Side-chain changes in a nanobody against a CBS domain-containing protein

The target is a CBS domain-containing protein: MEDVFVARLMSTTLHTVTPDTLVEDAAQLILDNNISSVIVVDEDNRLEGILTTTDFVDIVAKSQPKAQTTVERYMTTDVITAGAQDSILSVAESMTEHGFHHMPVVDEEEGVIGMIATSDLAAYLSQTGQLARS

The starting nanobody, numbered sequentially along its chain, is: EVQLVESGGGVVQPGRSLRLSCAASGFTISDYFMHWVRQAPGKGLEWIGNIIPTGLTVYNPSLKSLVTISRDDSTNTLYLQMNSLRAEDTAIYYCARPDIPGRGALLPYWGKGTLVTVSS

Predicted starting complex, target first:
């Protein structure tokens, strides 16, 4: 059995915002692109946090409806990340231990370079099963 | 139509270097994770590495010192440079493209492969 690495399965980061982005603009990005989260980066593409659709429940519950507020106020800053050469086993263990389904992939030089999700692992396993049976 | 055509294989002596090419058509290679994979006789597929849209390359750690992946966006061509070849590097070498831009997991598009035989 061969080791499988994050870079083999990951996707590129598709949707980022900055900490000073209004939450309404982040919500619109999520809706327009049919996604469940946005990654928050600074001007150098360094990870600042993550904002998910679940966080909007908190925003609605705690914010005044007309108040302008920014992503940095509600984003999760303690984000568990992966490196491109991490094994998918360690990623799966992190996802299981912490109960999340997505991990930003970060590079020391380039910042956020992608995302790995449980759906990527599932797609790989499905294809591996087909190739083994052919 | 998506096409991937590998070339540059052949018989080569141990210790030599070889550069393989993968000519892509029907899509822009810089939009996709582009992969190199090989299959030695009687063995399973072995992932060599990839290049992601930003140009970052990632390699199978067991092969990292022996290979270099690059691409030329102006010719829509992916490359695999292999050095210090050994008999165990005898394999069919494939390039592969994922189904969706910016995702690496599912690889439905493969070339026919190019055979590299390392033999004295």
């Amino acid at each position: 059995m061969e080791d499988v690495f994050v870079a083999r399965l990951m996707s590129t980061t598709l949707h980022t915002v900055t900490p000073d982005t209004l939450v309404e603009d982040a919500a619109q990005l999520i809706l327009d692109n049919n996604i469940s989260s946005v990654i928050v980066v600074d001007e150098d593409n360094r990870l600042e946090g993550i904002l998910t659709t679940t966080d909007f429940v908190d925003i609605v519950a705690k914010s005044q409806p007309k108040a302008q507020t920014t992503v940095e106020r509600y984003m999760t800053t303690d984000v568990i990340t992966a490196g491109a050469q991490d094994s998918i086993l360690s990623v799966a263990e992190s996802m299981t231990e912490h109960g999340f389904h997505h991990m930003p992939v970060v590079d020391e030089e380039e910042g956020v370079i992608g995302m790995i999700a449980t759906s990527d692992l599932a797609a790989y396993l499905s294809q591996t099963g087909q190739l083994a049976r052919s | 139509e998506v096409q991937l055509v590998e070339s540059g294989g052949g018989v080569v002596q141990p210790g030599r270097s070889l550069r393989l090419s993968c000519a892509a058509s029907g899509f822009t290679i810089s939009d996709y994770f582009m992969h190199w994979v090989r299959q030695a006789p009687g063995k399973g597929l072995e992932w060599i590495g990839n290049i992601i849209p930003t140009g970052l390359t990632v390699y199978n750690p067991s092969l990292k010192s022996l290979v270099t992946i690059s691409r030329d966006d102006s010719t829509n061509t992916l490359y695999l440079q292999m050095n210090s070849l050994r008999a165990e590097d005898t394999a069919i070498y494939y390039c592969a493209r994922p189904d969706i831009p910016g995702r690496g997991a599912l690889l439905p598009y493969w070339g026919k492969g190019t055979l590299v035989t390392v033999s004295s």

All structures and binding effects described here are predicted by computation, and none has been measured.

The first variant, P53E in the nanobody's CDR2, is predicted to bind far better than the starting design. Proline only grazes target Thr12 and has no polar side chain to offer its hydroxyl, whereas glutamate forms a hydrogen bond with that residue. The new bond appears to outweigh losses nearby, including one from the binder's Gly102 backbone to the same threonine. This variant becomes the running best.

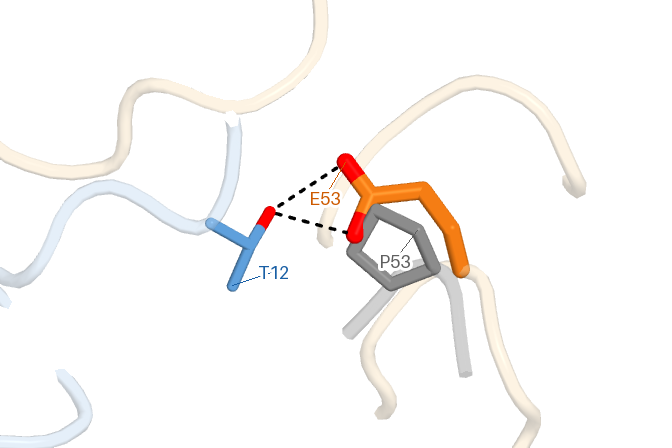
P53E beside target Thr12, with the old side chain in gray, the new one in orange and the target in blue. These views use one predicted model apiece and draw its polar contacts as dashes; the text counts only contacts that most of the models share.

Adding V58F/Y59R/G104S gives better predicted binding, and all three substitutions are carried forward. Phe58 keeps valine's contacts with target Ala7 and Ala84 and also reaches Met10 and Ile113, a nonpolar patch that suits an aromatic ring. Position 59 bonds to target Gln85 through its backbone, as before. In CDR3, Ser104 gives up glycine's backbone bond to target Met10, but adds a hydrogen bond to the backbone of target Arg8 and touches Leu9. Their separate contributions are unknown.

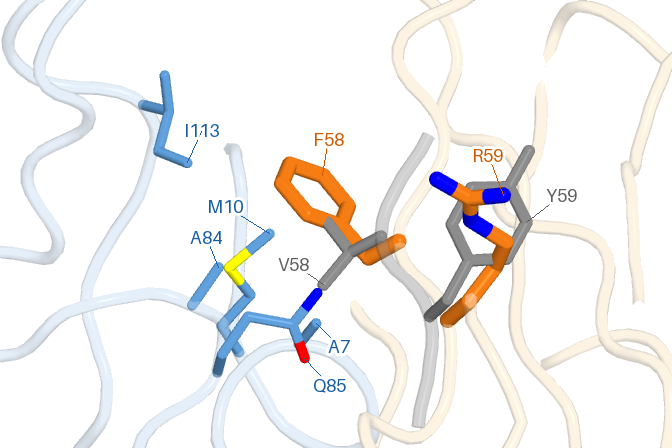
V58F and Y59R with target Ala7, Met10, Ala84, Gln85 and Ile113.

A105G is predicted to bind far worse than the running best and is dropped. Removing alanine's methyl group ends its contact with target Asp120, and binder Leu107 loses its backbone hydrogen bond to target Gln127. Glycine probably leaves a gap and also makes the loop more flexible.

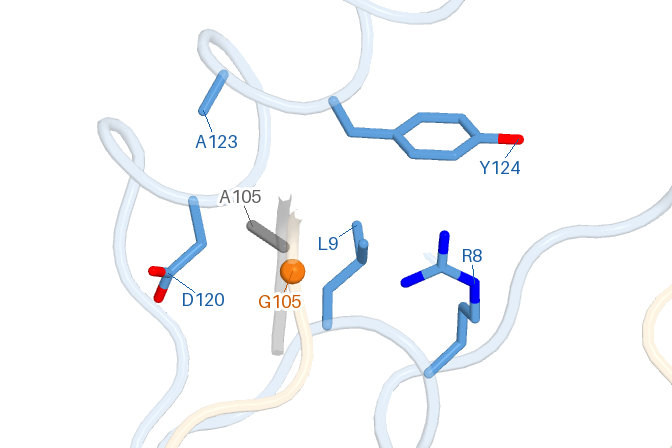
A105G with target Arg8, Leu9, Asp120, Ala123 and Tyr124.

With F33I/I100E/R103Y, the nanobody is expected to bind better, making this the new running best. Arg103 had formed a salt bridge with target Asp120, while tyrosine lies against target Ser11 and Thr13 instead. The smaller Ile33 stays on target Thr12 but lets go of Met10, and neither residue at position 100 makes a lasting contact. The salt bridge is evidently dispensable in this combination, though no single substitution can take the credit.

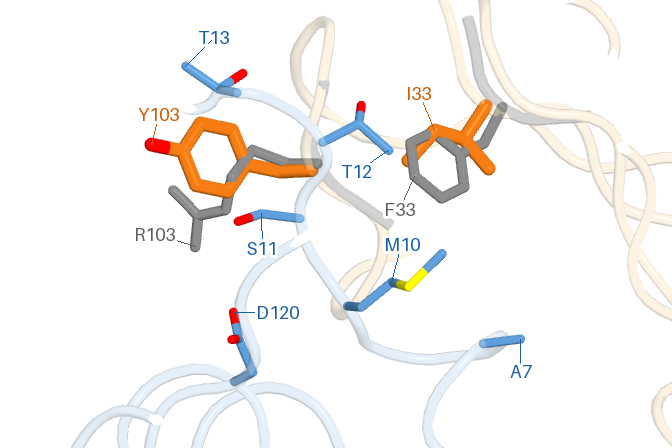
F33I and R103Y with target Met10, Ser11, Thr12, Thr13 and Asp120.

Predicted binding is far worse for I52V/F58V/A105P, which is set aside. Val52 hardly reaches target Thr12, and Val58 loses the whole nonpolar patch that phenylalanine covered. Pro105 meets target Leu9 and Tyr124 in place of Asp120, and the nanobody shifts on the target. The shorter CDR2 side chains, a stiffer CDR3 or both could be responsible.

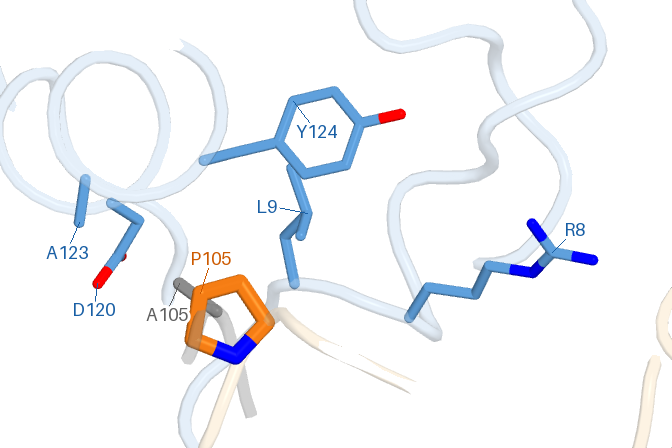
A105P among target Arg8, Leu9, Asp120, Ala123 and Tyr124.

L56P/R59Q/Y103R leaves predicted binding about the same, so the running best stands. Pro56 touches target Glu110 as leucine did, and Gln59 makes a backbone hydrogen bond to target Gln85, which Arg59 by now only brushes. The restored Arg103 loses tyrosine's close fit against target Ser11 and Thr13 without recovering its salt bridge. Small gains and losses may be cancelling.

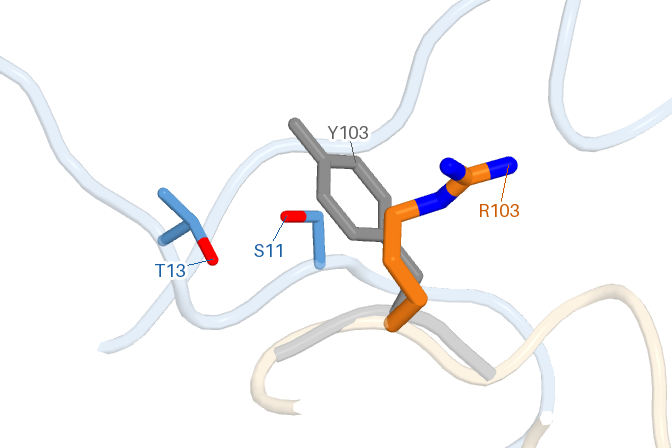
Y103R beside target Ser11 and Thr13.

F58L also makes little difference to predicted binding and is not kept. Leucine holds on to target Ala7, Ala84 and Ile113 but misses Met10, while binder Leu56 gains a contact with target Ile113. This suggests that a fairly large nonpolar side chain is enough here, aromatic or not.

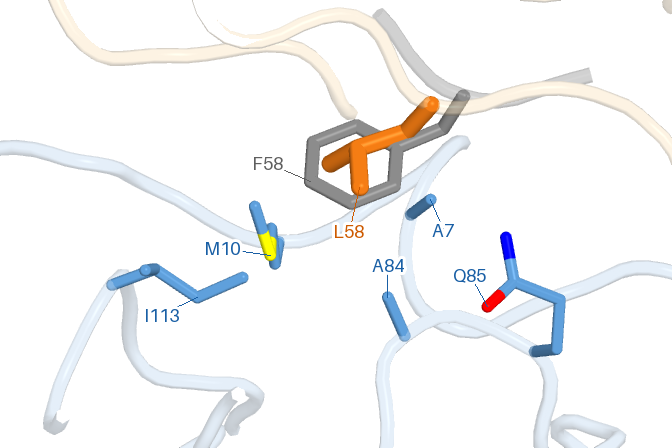
F58L with target Ala7, Met10, Ala84, Gln85 and Ile113.

The variant N50V/S104P/L107I is predicted to bind far worse. Valine cannot make the side-chain hydrogen bond that Asn50 forms with the backbone of target Ala7. Ile107 still rests on target Arg8 but loses the backbone bond to Gln127. Pro104 keeps its backbone bond to target Arg8 and touches more of the target than serine did, yet binder Ala105 and Leu106 come away from target Asp120 and Ala123. Lost hydrogen bonds and a reshaped loop are both plausible causes.

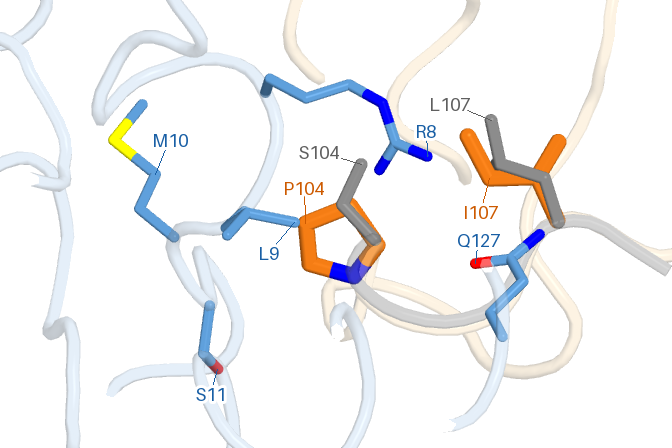
S104P and L107I with target Arg8, Leu9, Met10, Ser11 and Gln127.

For L56D/S104G/L106W, the prediction is far worse binding. The replaced residues had touched target Glu110, Arg8, Leu9 and Ala123, but the variant cannot be placed reliably, so no new contacts explain the result. One possibility is that Asp56 is repelled by the like charge of target Glu110.

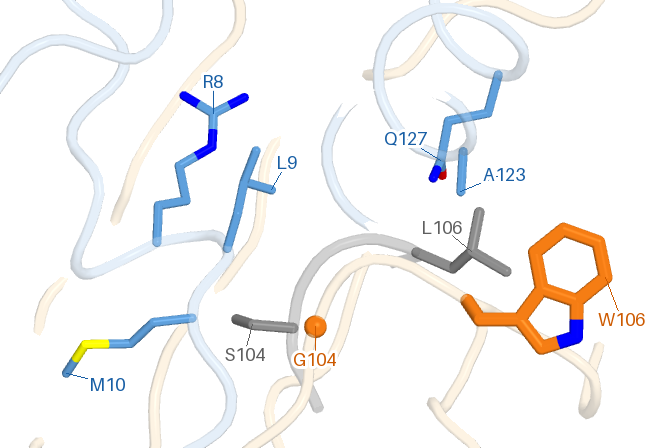
L106W and S104G with target Arg8, Leu9, Met10, Ala123 and Gln127.

On its own, S104W makes predicted binding far worse. Tryptophan spreads across target Leu9, Asp120, Ala123 and Tyr124, with hydrogen bonds to Asp120 and the Leu9 backbone. However, serine's backbone bond to target Arg8 disappears, and binder Trp47, Tyr103 and Ala105 lose their contacts with target Ala7, Thr13 and Asp120, respectively. The bulky ring seems to make its own contacts at the expense of the surrounding fit.

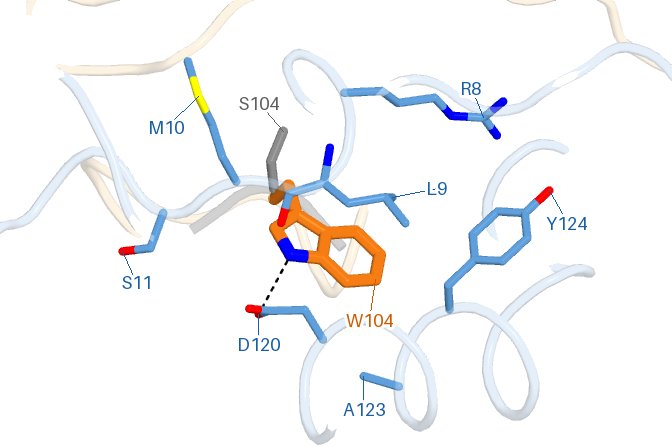
S104W with target Arg8, Leu9, Asp120, Ala123 and Tyr124.

F58W/S104D/A105W is expected to bind far worse, and no dependable arrangement of the complex emerges. Each substitution enlarges a side chain already touching the target: Phe58 on the nonpolar patch, Ser104 at target Leu9 and Ala105 at target Asp120. Crowding is a reasonable guess, but there are no contacts to confirm it.

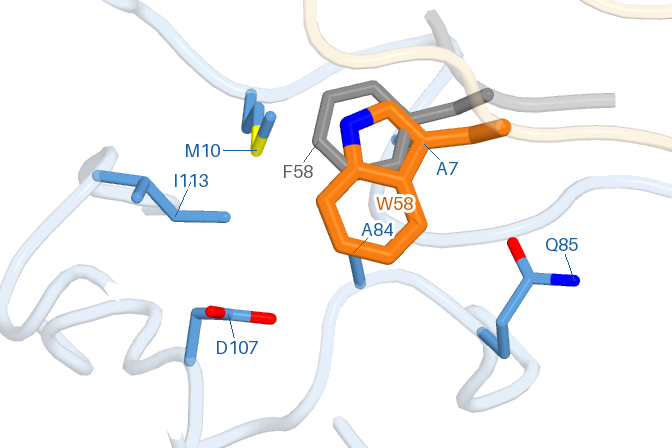
F58W with target Ala7, Met10, Ala84, Gln85 and Ile113.

With S104I, predicted binding is again far worse. Isoleucine retains the backbone bond to target Arg8 and extends serine's contact with target Leu9 to Arg8 and Met10. On either side of it, though, binder Gly102 and Tyr103 lose their hold on target Thr13, and binder Leu107 loses its bond to target Gln127. As with tryptophan, extra bulk appears to unseat the rest of CDR3.

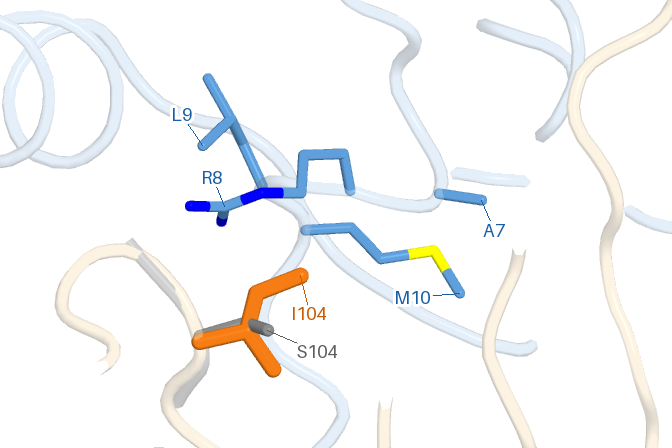
S104I beside target Ala7, Arg8, Leu9 and Met10.

I33L/S104K/L107H is computed to bind far worse than the running best. Leu33 only skims target Thr12, where isoleucine sat closely. Lys104 exchanges serine's contacts with target Arg8 and Leu9 for a faint touch on Ser11 and Asp120, forming no salt bridge. His107 loses both of leucine's partners, target Arg8 and Gln127. Every substituted site loosens, so none can be singled out.

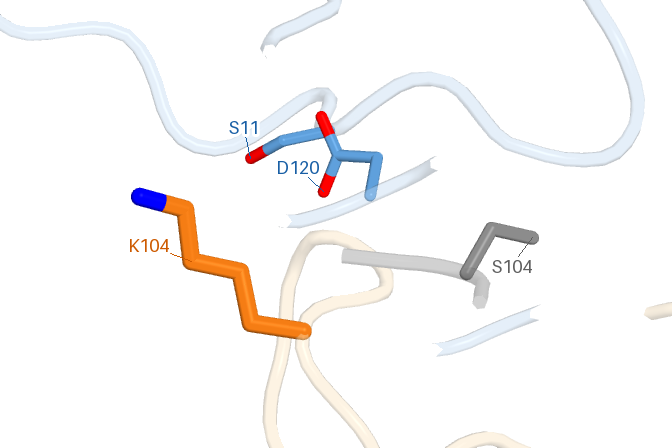
S104K near target Ser11 and Asp120, with the old binder laid onto the new pose.

Combining N50F/F58M/A105V gives far worse predicted binding and leaves the nanobody's position uncertain. Phe50 lacks the amide with which asparagine bonds to target Ala7, and the branched Val105 may fit poorly against target Asp120. Whether Met58 could cover phenylalanine's patch is unknown, and these explanations rest on chemistry alone.

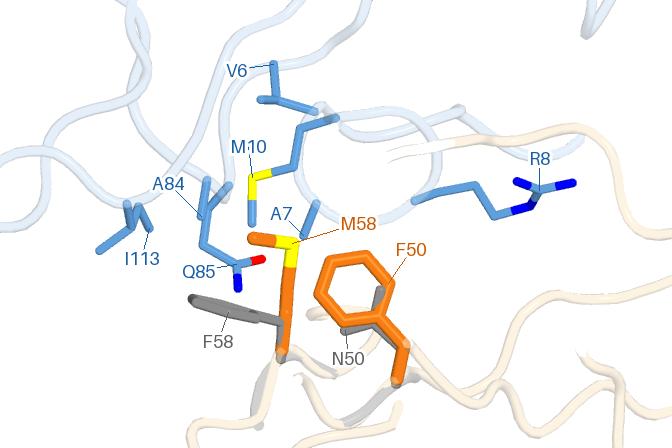
F58M and N50F near target Ala7, Arg8, Met10, Ala84 and Ile113, with the variant laid onto the earlier design's pose.

L106R is predicted to bind about as well as the running best, which stays in place. Arginine leans on target Ala123 just as leucine does, perhaps through the nonpolar stem of its side chain. Its charge finds no partner on the target.

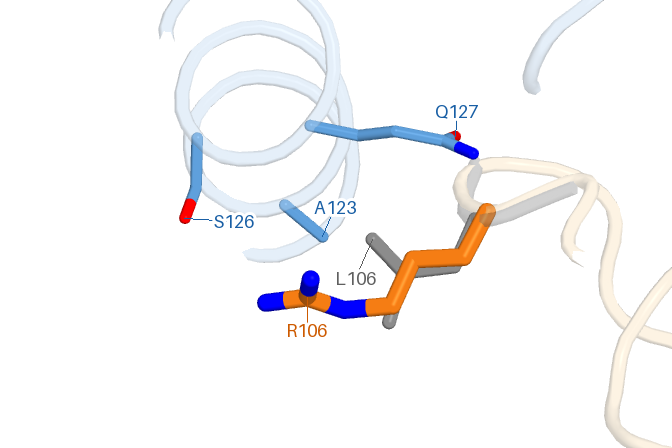
L106R with target Ala123, Ser126 and Gln127.

L106I leaves predicted binding essentially unchanged and is not adopted. Isoleucine keeps the contact with target Ala123 and adds one with Gln127, to no clear benefit. This part of the target's helix seems to accept side chains of differing shape and charge.

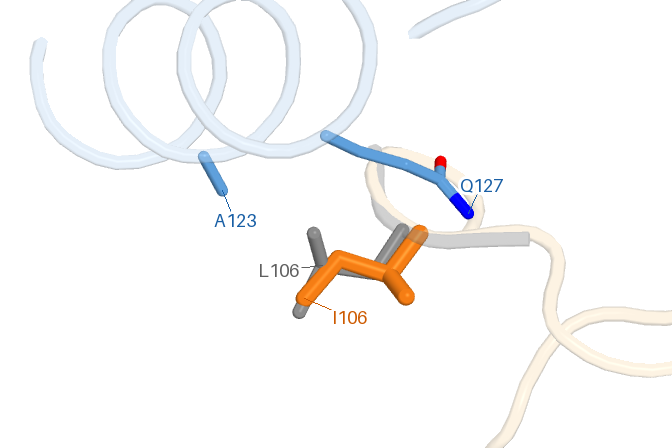
L106I beside target Ala123 and Gln127.

N50S/F58H/R59K is predicted to bind far worse, with no trustworthy placement from which to read contacts. Ser50 may be too short to reproduce asparagine's bond to target Ala7, and His58 brings a more polar ring to a nonpolar patch. Lys59 preserves the charge of an arginine that had little contact with target Gln85.

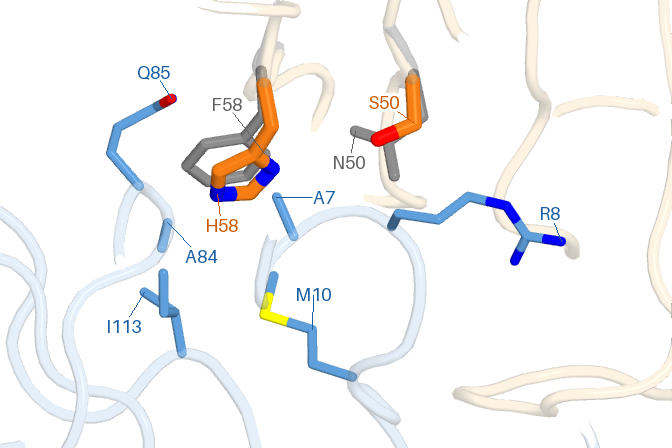
F58H and N50S near target Ala7, Arg8, Met10, Ala84 and Ile113, with the variant laid onto the earlier design's pose.

The best design overall carries F33I/P53E/V58F/Y59R/I100E/R103Y/G104S. It is predicted to bind far better than the starting nanobody, and its interface is modelled with confidence. Its sequence is: EVQLVESGGGVVQPGRSLRLSCAASGFTISDYIMHWVRQAPGKGLEWIGNIIETGLTFRNPSLKSLVTISRDDSTNTLYLQMNSLRAEDTAIYYCARPDEPGYSALLPYWGKGTLVTVSS

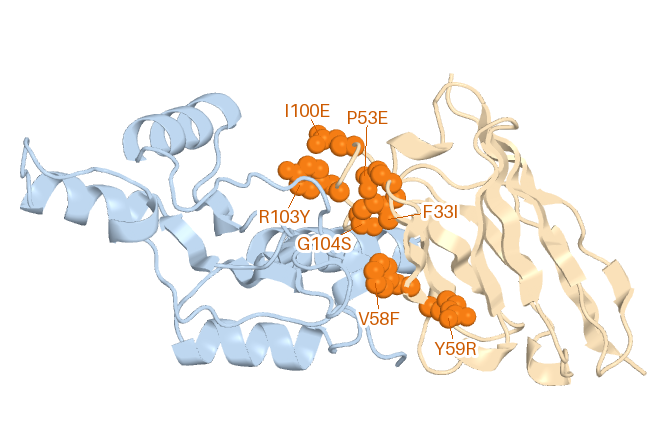
The whole complex, with the target in pale blue, the binder in pale orange and the side chains that differ from the start as orange spheres.

The predictions favor a binder that follows the target's stretch from Phe5 to Thr13 closely, with framework Trp47 against target Phe5, Ala7 and Arg8. In CDR2 they favor a glutamate at position 53 to hydrogen-bond with target Thr12, the only gain traced to a single substitution. Position 58 suits phenylalanine or leucine over the target's nonpolar patch around Ala7, Ala84 and Ile113. Binder Asn50 looks worth keeping for its bond to the target's backbone, although it is only ever replaced alongside other residues.

In CDR3, the predictions favor a small serine at 104 and alanine at 105, which appear to let the loop's backbone bond to target Arg8, Thr12, Thr13 and Gln127. Binder Tyr103 fits without a salt bridge, Leu107 rests on target Arg8, and position 106 accepts leucine, isoleucine or arginine. The clearest things to avoid are bulk at 104 and glycine at 105, and every combination that enlarges 105 also has far worse predicted binding. Extra contacts from one side chain seem to be a poor trade when they pull its neighbors off the target.